The target is a glutathione-dependent formaldehyde-activating protein, GFA, and the chain used here may be only one domain of it. The binder is an antibody Fv, a heavy and a light variable domain. Residues are numbered sequentially along each chain, not by an antibody scheme.

Target sequence: MKTIHKGACLCGEIRFTVATPLGAGDVCHCVQCRKWTGHQFANTEVPRAALSIEGEQHLKWFHSSNKVRRGFCNHCGSSLFFDPIDTVKHQWIGIALGAFESPTHTKINLHIFTAEKGDYYEITDGAKQNDY

Starting design, heavy and light chains: VH: EVQLEESGPELVRPGTSVKISCKASGYTFTHSDIGWVKQRPGHGFEWIGDISPGEGDTTNNEKFRGKAILTADTSSSTAYMQLSSLTSEDSAVYFCARLNYMDFFVDYWGQGTSVTVSS VL: DIVLTQAAFSNPVTLGASASISCRSSKSLVKPDVPTDLYWYLQKPGQSPQLLIYQVSNRFSGAPDRFSGSGSGTDFTLRISRVEAEDVGVYYCAQDDDGIWTFGGGTKLEIK

Modelled complex:
């Protein structure tokens, strides 16, 4: 049986499917991710070809730099996608793990940008930590 | 910690090729691109190009078309640059550099590899 | 097509004084609603470059807090308060235009 993963924003206006098993999740602790989501950003990267989105008229993009745009719902504000602009060179898109319906069948196994971690929490899951 | 360890110095003859390695550690190799930079006295730094290790796609500076070929081996977490048809103009220090996940800017550099082309 | 211009030498400073290093771009680096991709690197003698400042004014982890960056458009400045002997080296500004990086010619910090 082929696994299809589904997810949505909080209000349900944006819905998506991923037609492949999910890879391991990473958590980004950088300042941009913390300001964008209100905390650390737990995500998994999926092939662009495996992602289908319904409700795209509700999807708004914030270009956080010349290299990256961040996708969110224009109604409820859910932070959903981390999307490199150069889609030829980077054929993946990051998806917020919290937006997926259970079961995801994946786990967080890496923390990145821990040098920019907020002072108000500790990382206690035993996963590998990279300063960047 | 993020570390990029380059291969040792090369003394080579004109018209030959050399392959420089850059072994990455301290992060997930496929999450960041590896760039390559040439440094010569009087010429400063020149960007050669970069590679996305997981997919193998490259961005190449036109000045180095036909000179430099970038590859990566994800099983060993190592990026490579091959320089061909060497001339004295290729004598330089070559750095690998990481383009980070956040905004794909250079944050860490290898120690540099000296290439000397001598007849 | 973007050229970054730096003076080859800073104005000489005494230890403990402040220094400023300028970088001028041939073209405005401003793009609407995104950070400017202007970076500062220090190459100490015999070493590889190290990142000090990213996107104009953000200090990279491990860079001493006496380093600060500022500027916009075509004019950018790296400021070093309380210069120390270990700050000796060549300071490079750099910019990234669609994945092709260019670097300034470097400014050597002089301590008198």
């Amino acid at each position: 049986m082929k696994t299809i993963h589904k997810g949505a924003c909080l209000c349900g206006e944006i819905r998506f499917t991923v037609a492949t098993p999910l890879g391991a999740g990473d958590v980004c602790h950088c300042v941009q991710c913390r300001k964008w989501t209100g905390h650390q950003f737990a995500n998994t990267e999926v092939p662009r070809a495996a992602l289908s989105i319904e409700g795209e008229q509700h999807l708004k993009w914030f270009h956080s730099s010349n290299k990256v745009r961040r996708g969110f719902c224009n109604h409820c504000g859910s932070s959903l996608f981390f999307d490199p602009i150069d889609t030829v060179k980077h054929q993946w898109i990051g998806i917020a793990l919290g937006a997926f319906e259970s079961p995801t069948h994946t786990k967080i196994n890496l923390h990145i940008f821990t040098a920019e971690k907020g002072d108000y929490y500790e990382i206690t899951d035993g996963a590998k930590q990279n300063d960047y | 910690e993020v570390q990029l360890e380059e291969s040792g110095p090369e003394l080579v003859r004109p018209g030959t090729s050399v392959k420089i390695s850059c072994k990455a550690s301290g992060y997930t190799f496929t999450h960041s691109d590896i760039g390559w930079v040439k440094q010569r006295p009087g010429h400063g730094f020149e960007w050669i190009g970069d590679i996305s290790p997981g997919e193998g796609d490259t961005t190449n500076n036109e000045k180095f078309r036909g000179k430099a070929i970038l590859t990566a081996d994800t099983s060993s977490s190592t990026a490579y640059m091959q320089l061909s048809s060497l001339t004295s103009e290729d004598s330089a220090v070559y750095f690998c550099a990481r383009l980070n996940y956040m905004d794909f800017f250079v944050d860490y550099w290898g120690q540099g590899t000296s290439v000397t082309v001598s007849s | 097509d973007i050229v970054l211009t730096q003076a080859a030498f800073s104005n000489p400073v005494t230890l403990g004084a402040s220094a400023s290093i300028s970088c001028r771009s041939s073209k405005s680096l401003v793009k609407p609603d995104v950070p400017t991709d202007l970076y500062w690197y220090l190459q100490k003698p015999g070493q590889s470059p190290q990142l000090l400042i990213y996107q104009v004014s953000n200090r990279f982890s491990g860079a001493p807090d006496r380093f600060s960056g500022s500027g916009s458009g075509t004019d950018f400045t790296l400021r070093i308060s309380r210069v120390e002997a270990e700050d000796v080296g060549v300071y490079y500004c750099a910019q990234d235009d669609d994945g092709i990086w260019t670097f300034g010619g470097g400014t050597k910090l002089e301590i008198k």

In the starting design both chains meet the target. On the heavy chain, D33 and D50 form salt bridges with target K89, and D33 also hydrogen-bonds to target H90. Heavy S52, E55, D57 and T59 gather around the same stretch, K89 to Q91. The third heavy loop supplies the greasy centre: Y101 lies against target E45, F82, W92 and I112, M102 against C30 and F113, and F104 against K67, V68, P84 and H90. Heavy H31 hydrogen-bonds to target D26. The light chain covers one side, with V34 and P35 against target H63, S64 and S65, D96 in a salt bridge with K67, and S61 and F60 at Y132.

The structures and the outcomes are both computed, and no assay stands behind either. Whether any of these designs really binds is unknown. Each mutant is compared with the running best, which at the outset is the starting design.

## Heavy D50S with heavy R98K

This mutant carries two heavy-chain edits. D50, in the second loop, forms a salt bridge with target K89. R98, at the start of the third loop, hydrogen-bonds through its side chain to the backbone of target Y132. D50S replaces an acid with a small neutral residue, while R98K keeps the positive charge on a different side chain.

For the variant D50S/R98K, predicted target affinity versus the running best is far lower. The model no longer places the binder on the target with confidence, so there are no new contacts to interpret. The loss of a negative charge opposite K89 probably contributes, but the two edits come together and their shares cannot be separated. The starting design remains the running best.

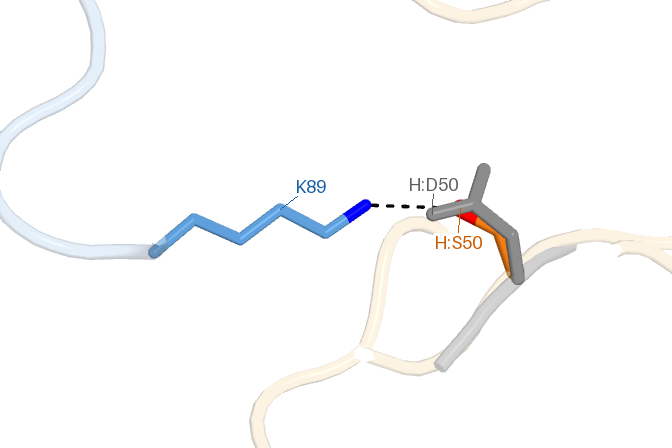
Heavy D50S, with the old side chain in gray, the new one in orange and target residue K89 in blue. Only one of the repeated predictions is pictured each time, with dashes for its possible hydrogen bonds; some don't hold up in repeat predictions, and the text doesn't count them.

## Light Y54R

Light Y54 is a framework residue at the edge of the interface, where it hydrogen-bonds to target E116. The edit Y54R exchanges a neutral aromatic side chain for a long, positively charged one.

Introduced into this binder, Y54R is predicted to be a neutral change for binding. R54 makes no lasting contact with E116, despite the opposite charges, and only grazes target Q32. Elsewhere heavy V2 gains packing on Y132 and heavy M102 on C28 and F82, while heavy G26 loses its hydrogen bond to N130, heavy Y101 its packing on F82 and light K31 its packing on N66. The simplest inference is that the E116 contact is worth little in the model. The running best is unchanged.

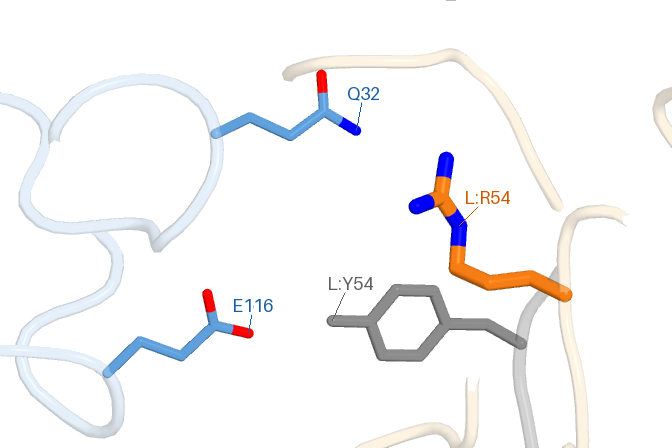
Light Y54R beside target residues Q32 and E116.

## Heavy Y101F

Heavy Y101 sits in the third loop. Its ring packs on target E45, F82, W92 and I112, and it hydrogen-bonds to N43 and E45. Y101F removes only the hydroxyl group and keeps the ring.

The Y101F substitution is predicted to be neutral with respect to affinity for the target. F101 keeps all four packing contacts and loses both hydrogen bonds. This suggests that the aromatic surface matters more here than the polar group. The edit is not carried forward.

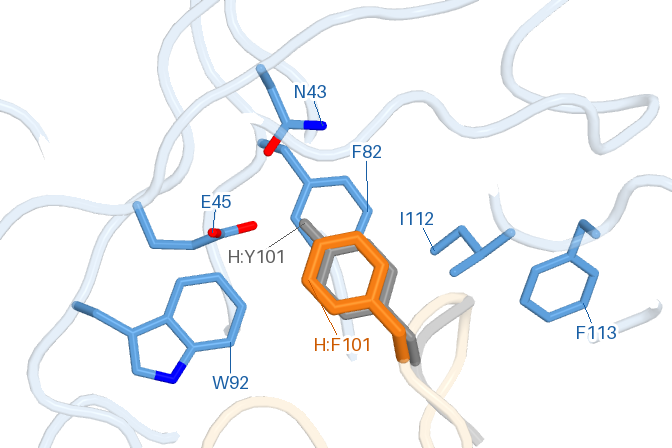
Heavy Y101F among target residues N43, E45, F82, W92, I112 and F113.

## Heavy D33A

Heavy D33, in the first loop, joins D50 in a salt bridge with target K89. It also hydrogen-bonds to H90 and packs against it. D33A cuts the side chain back to a single methyl group, removing both the charge and the hydrogen-bonding capacity.

What D33A does, basically, is reduce binding, and by a large margin in the prediction. The model finds no dependable placement for this mutant, so the new contacts cannot be described. Because the edit stands alone, the loss can be assigned to it, and the likely reason is the missing negative charge beside K89. The starting design stays the running best.

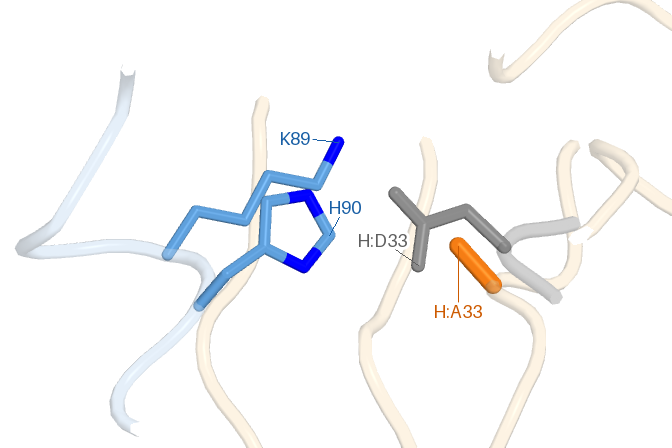
Heavy D33A beside target residues K89 and H90.

## Heavy D33Y with heavy M102K

Position 33 changes again, now to tyrosine, which is large and can still hydrogen-bond but carries no charge. The second edit is in the third loop, where heavy M102 packs on target C30 and F113. M102K puts a charged amine at the end of a chain of similar length.

For the variant D33Y/M102K, predicted target affinity versus the running best is lower. Y33 is well occupied: it packs on K89 and H90 and hydrogen-bonds to H90 and to the backbone of K89. K102 packs on C30, F82 and F113. Other contacts disappear, namely heavy S52 with K89, heavy D103 with Q32 and heavy F104 with V68. A plausible reason is that the new contacts of Y33 do not make up for the lost salt bridge, although M102K may share the blame. Neither edit is kept.

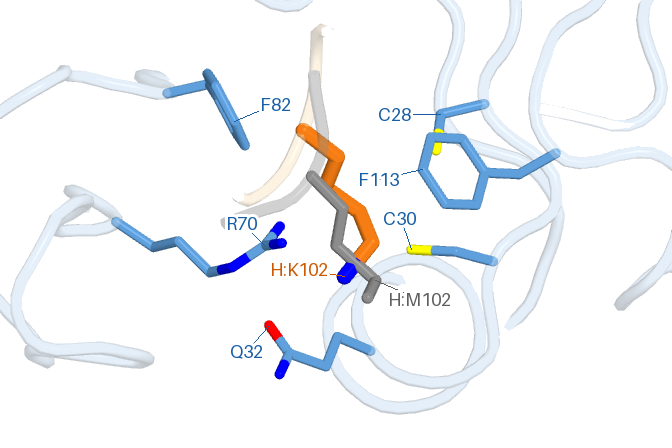
Heavy M102K among target residues C28, C30, Q32, R70, F82 and F113.

## Heavy D33N with light V34K

D33N is the mildest change in shape at this position, since asparagine is close to aspartate in size but neutral. It is paired with an edit in the first light-chain loop, where V34 packs on target H63 and S65. V34K replaces a compact hydrophobic side chain with a long charged one.

Introduced into this binder, the pair D33N/V34K is predicted to be a severe setback for binding. Once more the model gives no trustworthy placement, and the contacts of N33 and K34 cannot be read. The loss of charge at position 33 fits the result, but the part played by V34K is not isolated. The running best does not change.

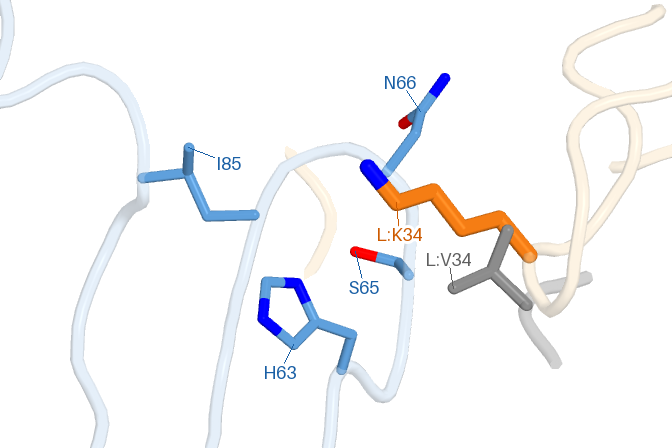
Light V34K beside target residues H63, S65, N66 and I85.

## Heavy D33N with heavy Y101F

D33N returns with a different partner. D33 still faces K89 and H90 in the running best, and Y101 still packs on E45, F82, W92 and I112 while hydrogen-bonding to N43 and E45.

The D33N/Y101F double substitution is predicted to reduce affinity for the target. N33 now only grazes K89 and H90. F101 keeps E45, W92 and I112 but loses F82. Around them, heavy D57 gains V88, heavy T59 packs on K89 and heavy M102 exchanges C30 for C28, while heavy S52 loses K89 and heavy D103 loses Q32. Since Y101F alone is predicted to be neutral, the suspicion falls on D33N, whose side chain has nearly the right size but no charge to offer K89. The starting design is retained.

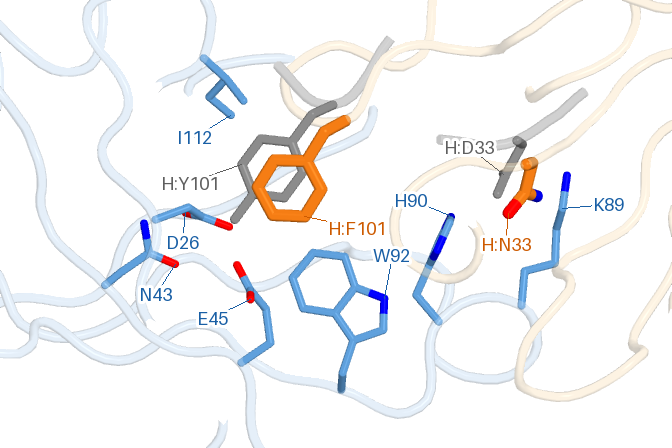
Heavy D33N and heavy Y101F with target residues D26, N43, E45, K89, H90, W92 and I112.

## Heavy G26Q with heavy D57W

Heavy G26, in the first loop, hydrogen-bonds through its backbone to target N130. Heavy D57, in the second loop, packs on K89 and hydrogen-bonds to Q91. G26Q adds a polar side chain where there was none, and D57W replaces a small acid with a large aromatic residue.

What G26Q and D57W do together, basically, is leave predicted binding as it was. Q26 touches K128 and N130 only lightly. W57 packs on V88 and K89 but has no hydrogen bond to Q91. The broad surface of tryptophan may offset the lost polar contact, though the pairing could also hide two opposing effects. Neither edit goes forward.

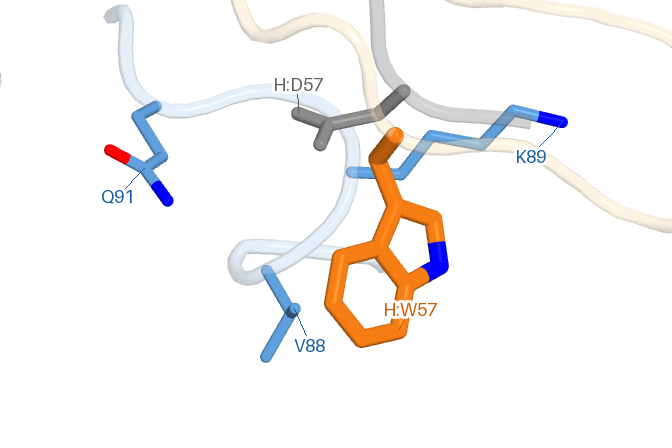
Heavy D57W beside target residues V88, K89 and Q91.

## Heavy E55D with heavy N100S

Heavy E55 packs on target Q91 and hydrogen-bonds through its side chain to the Q91 backbone. Heavy N100 packs on F113. Both edits shorten a side chain: E55D keeps the acid and N100S keeps a polar group.

For the variant E55D/N100S, predicted target affinity versus the running best is lower. D55 only skims K89 and Q91, and S100 does the same at F113. Heavy Y101 also loses F82, and light K31 loses N66. The likely reason is reach, as both new side chains are smaller than those they replace, but the result does not say which edit costs more. The starting design is still the running best.

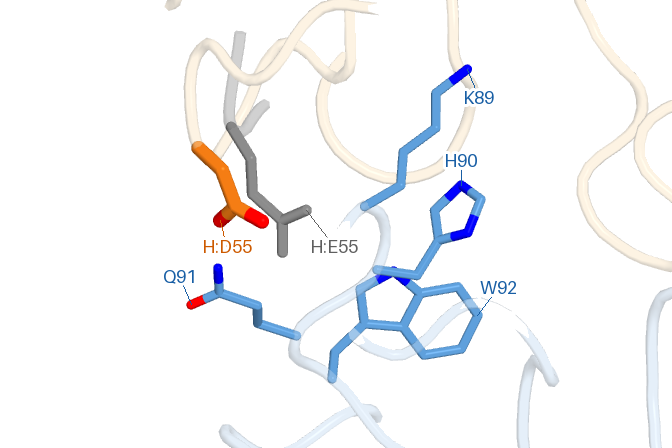
Heavy E55D beside target residues K89, H90, Q91 and W92.

## Heavy H31K with light D97L

Heavy H31, in the first loop, hydrogen-bonds to target D26. Light D97, in the third light-chain loop, has no steady contact with the target. H31K introduces a longer, firmly positive side chain, and D97L exchanges an acid for a hydrophobic residue.

Introduced into this binder, the pair H31K/D97L is predicted to be an improvement for binding. K31 forms salt bridges with both D26 and E45, while L97 only brushes N66. Heavy T28 gains a hydrogen bond to N130, light D37 one to the backbone of N66 and light Y39 one to K67. In exchange, heavy G26 loses N130, heavy T59 loses K89 and heavy Y101 loses F82. A positive charge facing two target acids is the most evident reason, though D97L cannot be ruled out as a contributor. Both edits are carried forward in the new running best.

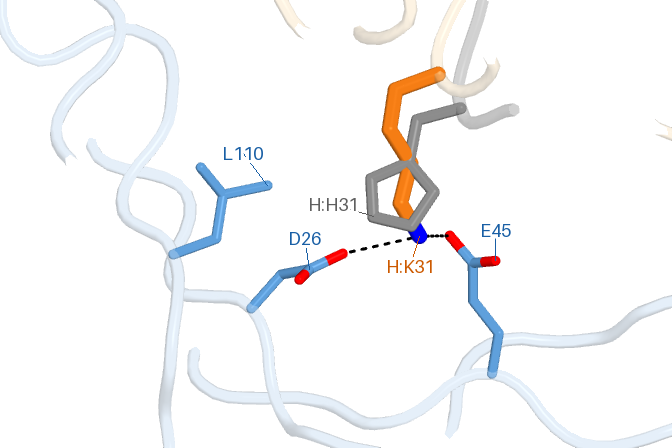
Heavy H31K beside target residues D26, E45 and L110.

## Heavy D57K

In the running best, heavy D57 packs on target K89. D57K reverses the charge at this position and lengthens the side chain.

The D57K substitution is predicted to enhance affinity for the target. K57 still packs on K89, an unexpected neighbour for another lysine. Heavy D33 gains packing on H90, and heavy E55 on H90 and Q91. Heavy Y101 gives up its hydrogen bond to E45 and its packing on E45 and I112. These contacts do not clearly explain the gain. The edit stands alone, however, so the predicted improvement belongs to it, and D57K joins the running best.

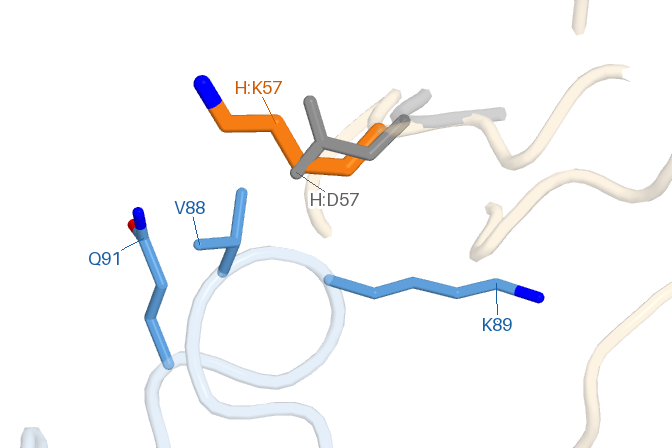
Heavy D57K beside target residues V88, K89 and Q91.

## Heavy Y27F with light G99D

Heavy Y27, in the first loop, lies loosely near target K128, N130 and Y132. Light G99, in the third light-chain loop, has no steady contact. Y27F removes a hydroxyl group, and G99D adds a negatively charged side chain.

What Y27F and G99D do together, basically, is boost predicted binding. F27 touches only N130, and lightly. D99 forms a salt bridge with K67. Heavy S52 gains a hydrogen bond to the backbone of K89, heavy E55 packs on K89 and heavy K57 on V88, while heavy T28 loses N130, heavy E55 loses H90 and heavy F104 loses W92. The new charge pair at K67 is the likeliest reason, although Y27F is not tested apart from it. Both edits enter the running best.

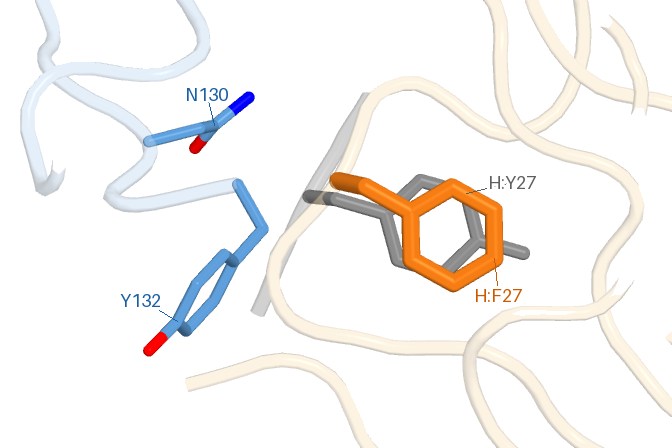
Heavy Y27F beside target residues N130 and Y132.

## Heavy M102L with light K31R

In the running best, heavy M102 packs on target C28, C30, C33, F82 and F113. Light K31, in the first light-chain loop, has no steady contact. M102L keeps a hydrophobic side chain but makes it branched, and K31R keeps the positive charge.

For the variant M102L/K31R, predicted target affinity versus the running best is similar. L102 packs on C30, Q32 and F113, a smaller set than methionine reaches, and light R31 finds no steady partner. The preserved hydrophobic character at 102 probably explains the tolerance. The running best stands.

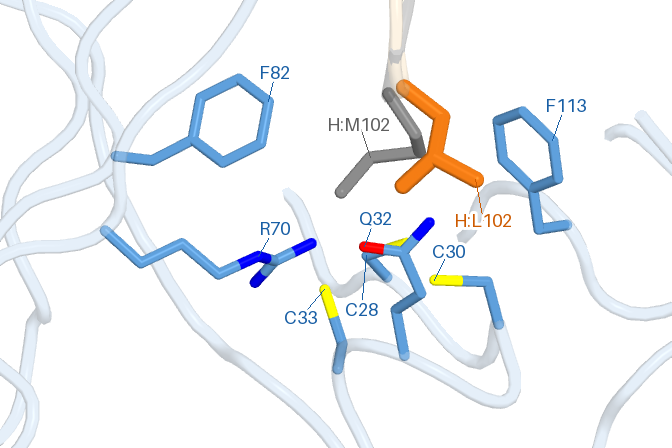
Heavy M102L, from the mutant that also carries light K31R, among target residues C28, C30, Q32, C33, R70, F82 and F113.

## Heavy M102L alone

Here M102L is made without the light-chain edit, against the same five target contacts of M102.

Introduced into this binder, M102L is predicted to be a neutral change for binding. L102 packs on C30 and F113 only. Heavy K31 gains packing on E45, and light D96 loses a backbone hydrogen bond to K67. Leucine seems to be an acceptable hydrophobic substitute for methionine, but no better. The edit is set aside.

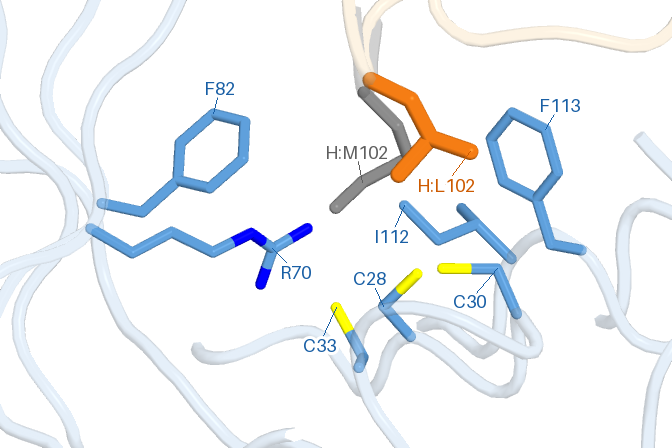
Heavy M102L as a single edit among target residues C28, C30, C33, R70, F82, I112 and F113.

## Light K31R alone

The remaining half of that pair is light K31R, at a position with no steady target contact in the running best.

The K31R substitution is predicted to be neutral with respect to affinity for the target. R31 only brushes N66. One positive side chain replaces another where little is being touched, so little change is expected. The running best is kept.

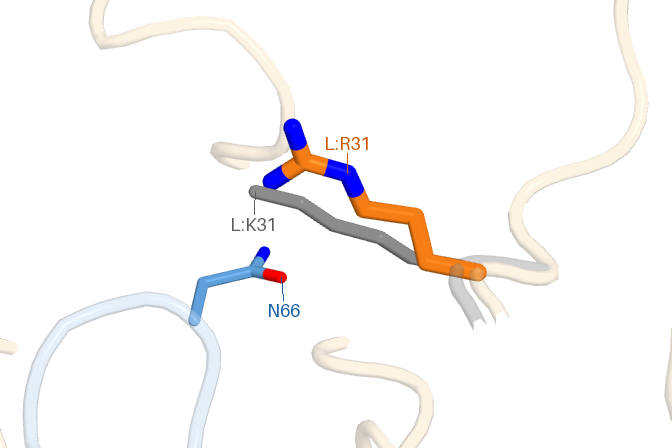
Light K31R beside target residue N66.

## The final design

The overall best is the mutant that adds heavy Y27F and light G99D to heavy H31K, light D97L and heavy D57K. Its predicted affinity is far higher than that of the starting design, and its interface is modelled with confidence.

Final design, heavy and light chains: VH: EVQLEESGPELVRPGTSVKISCKASGFTFTKSDIGWVKQRPGHGFEWIGDISPGEGKTTNNEKFRGKAILTADTSSSTAYMQLSSLTSEDSAVYFCARLNYMDFFVDYWGQGTSVTVSS VL: DIVLTQAAFSNPVTLGASASISCRSSKSLVKPDVPTDLYWYLQKPGQSPQLLIYQVSNRFSGAPDRFSGSGSGTDFTLRISRVEAEDVGVYYCAQDLDDIWTFGGGTKLEIK

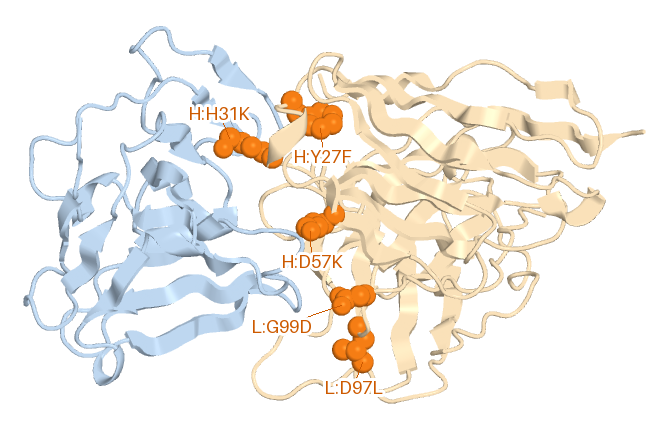
The whole final complex, with the target in pale blue, the binder in pale orange and the side chains that differ from the starting design as orange spheres.

## What this target asks of a binder

The predictions favor matching charge to charge. Target K89 calls for acids on the heavy chain, above all at position 33. Alanine there is far worse by itself, and asparagine and tyrosine appear only in mutants that lose affinity. Heavy D50 appears to play a similar part, though its one test is shared with R98K. Target K67 is met by an acid at light 99, and the acidic pair D26 and E45 by a lysine at heavy 31. Both edits arrive with partners, so their credit remains probable rather than proven.

The centre of the interface favors hydrophobic and aromatic side chains. Heavy 101 tolerates phenylalanine in place of tyrosine, and heavy 102 accepts leucine in place of methionine. Lysine at 102 is best treated with caution, as is lysine at light 34, since each occurs only in a losing pair. Heavy 55 seems to need the length of glutamate to reach Q91, again with the doubt of a shared test.

Heavy 57 is more permissive. Lysine is favored there, and tryptophan, tested alongside G26Q, does no evident harm, so the original acid is not required. Light 31 and light 54 lie where the tested changes matter little. What the predictions advise against most clearly is removing the acid that faces K89, even when its replacement is close in size or makes new contacts of its own.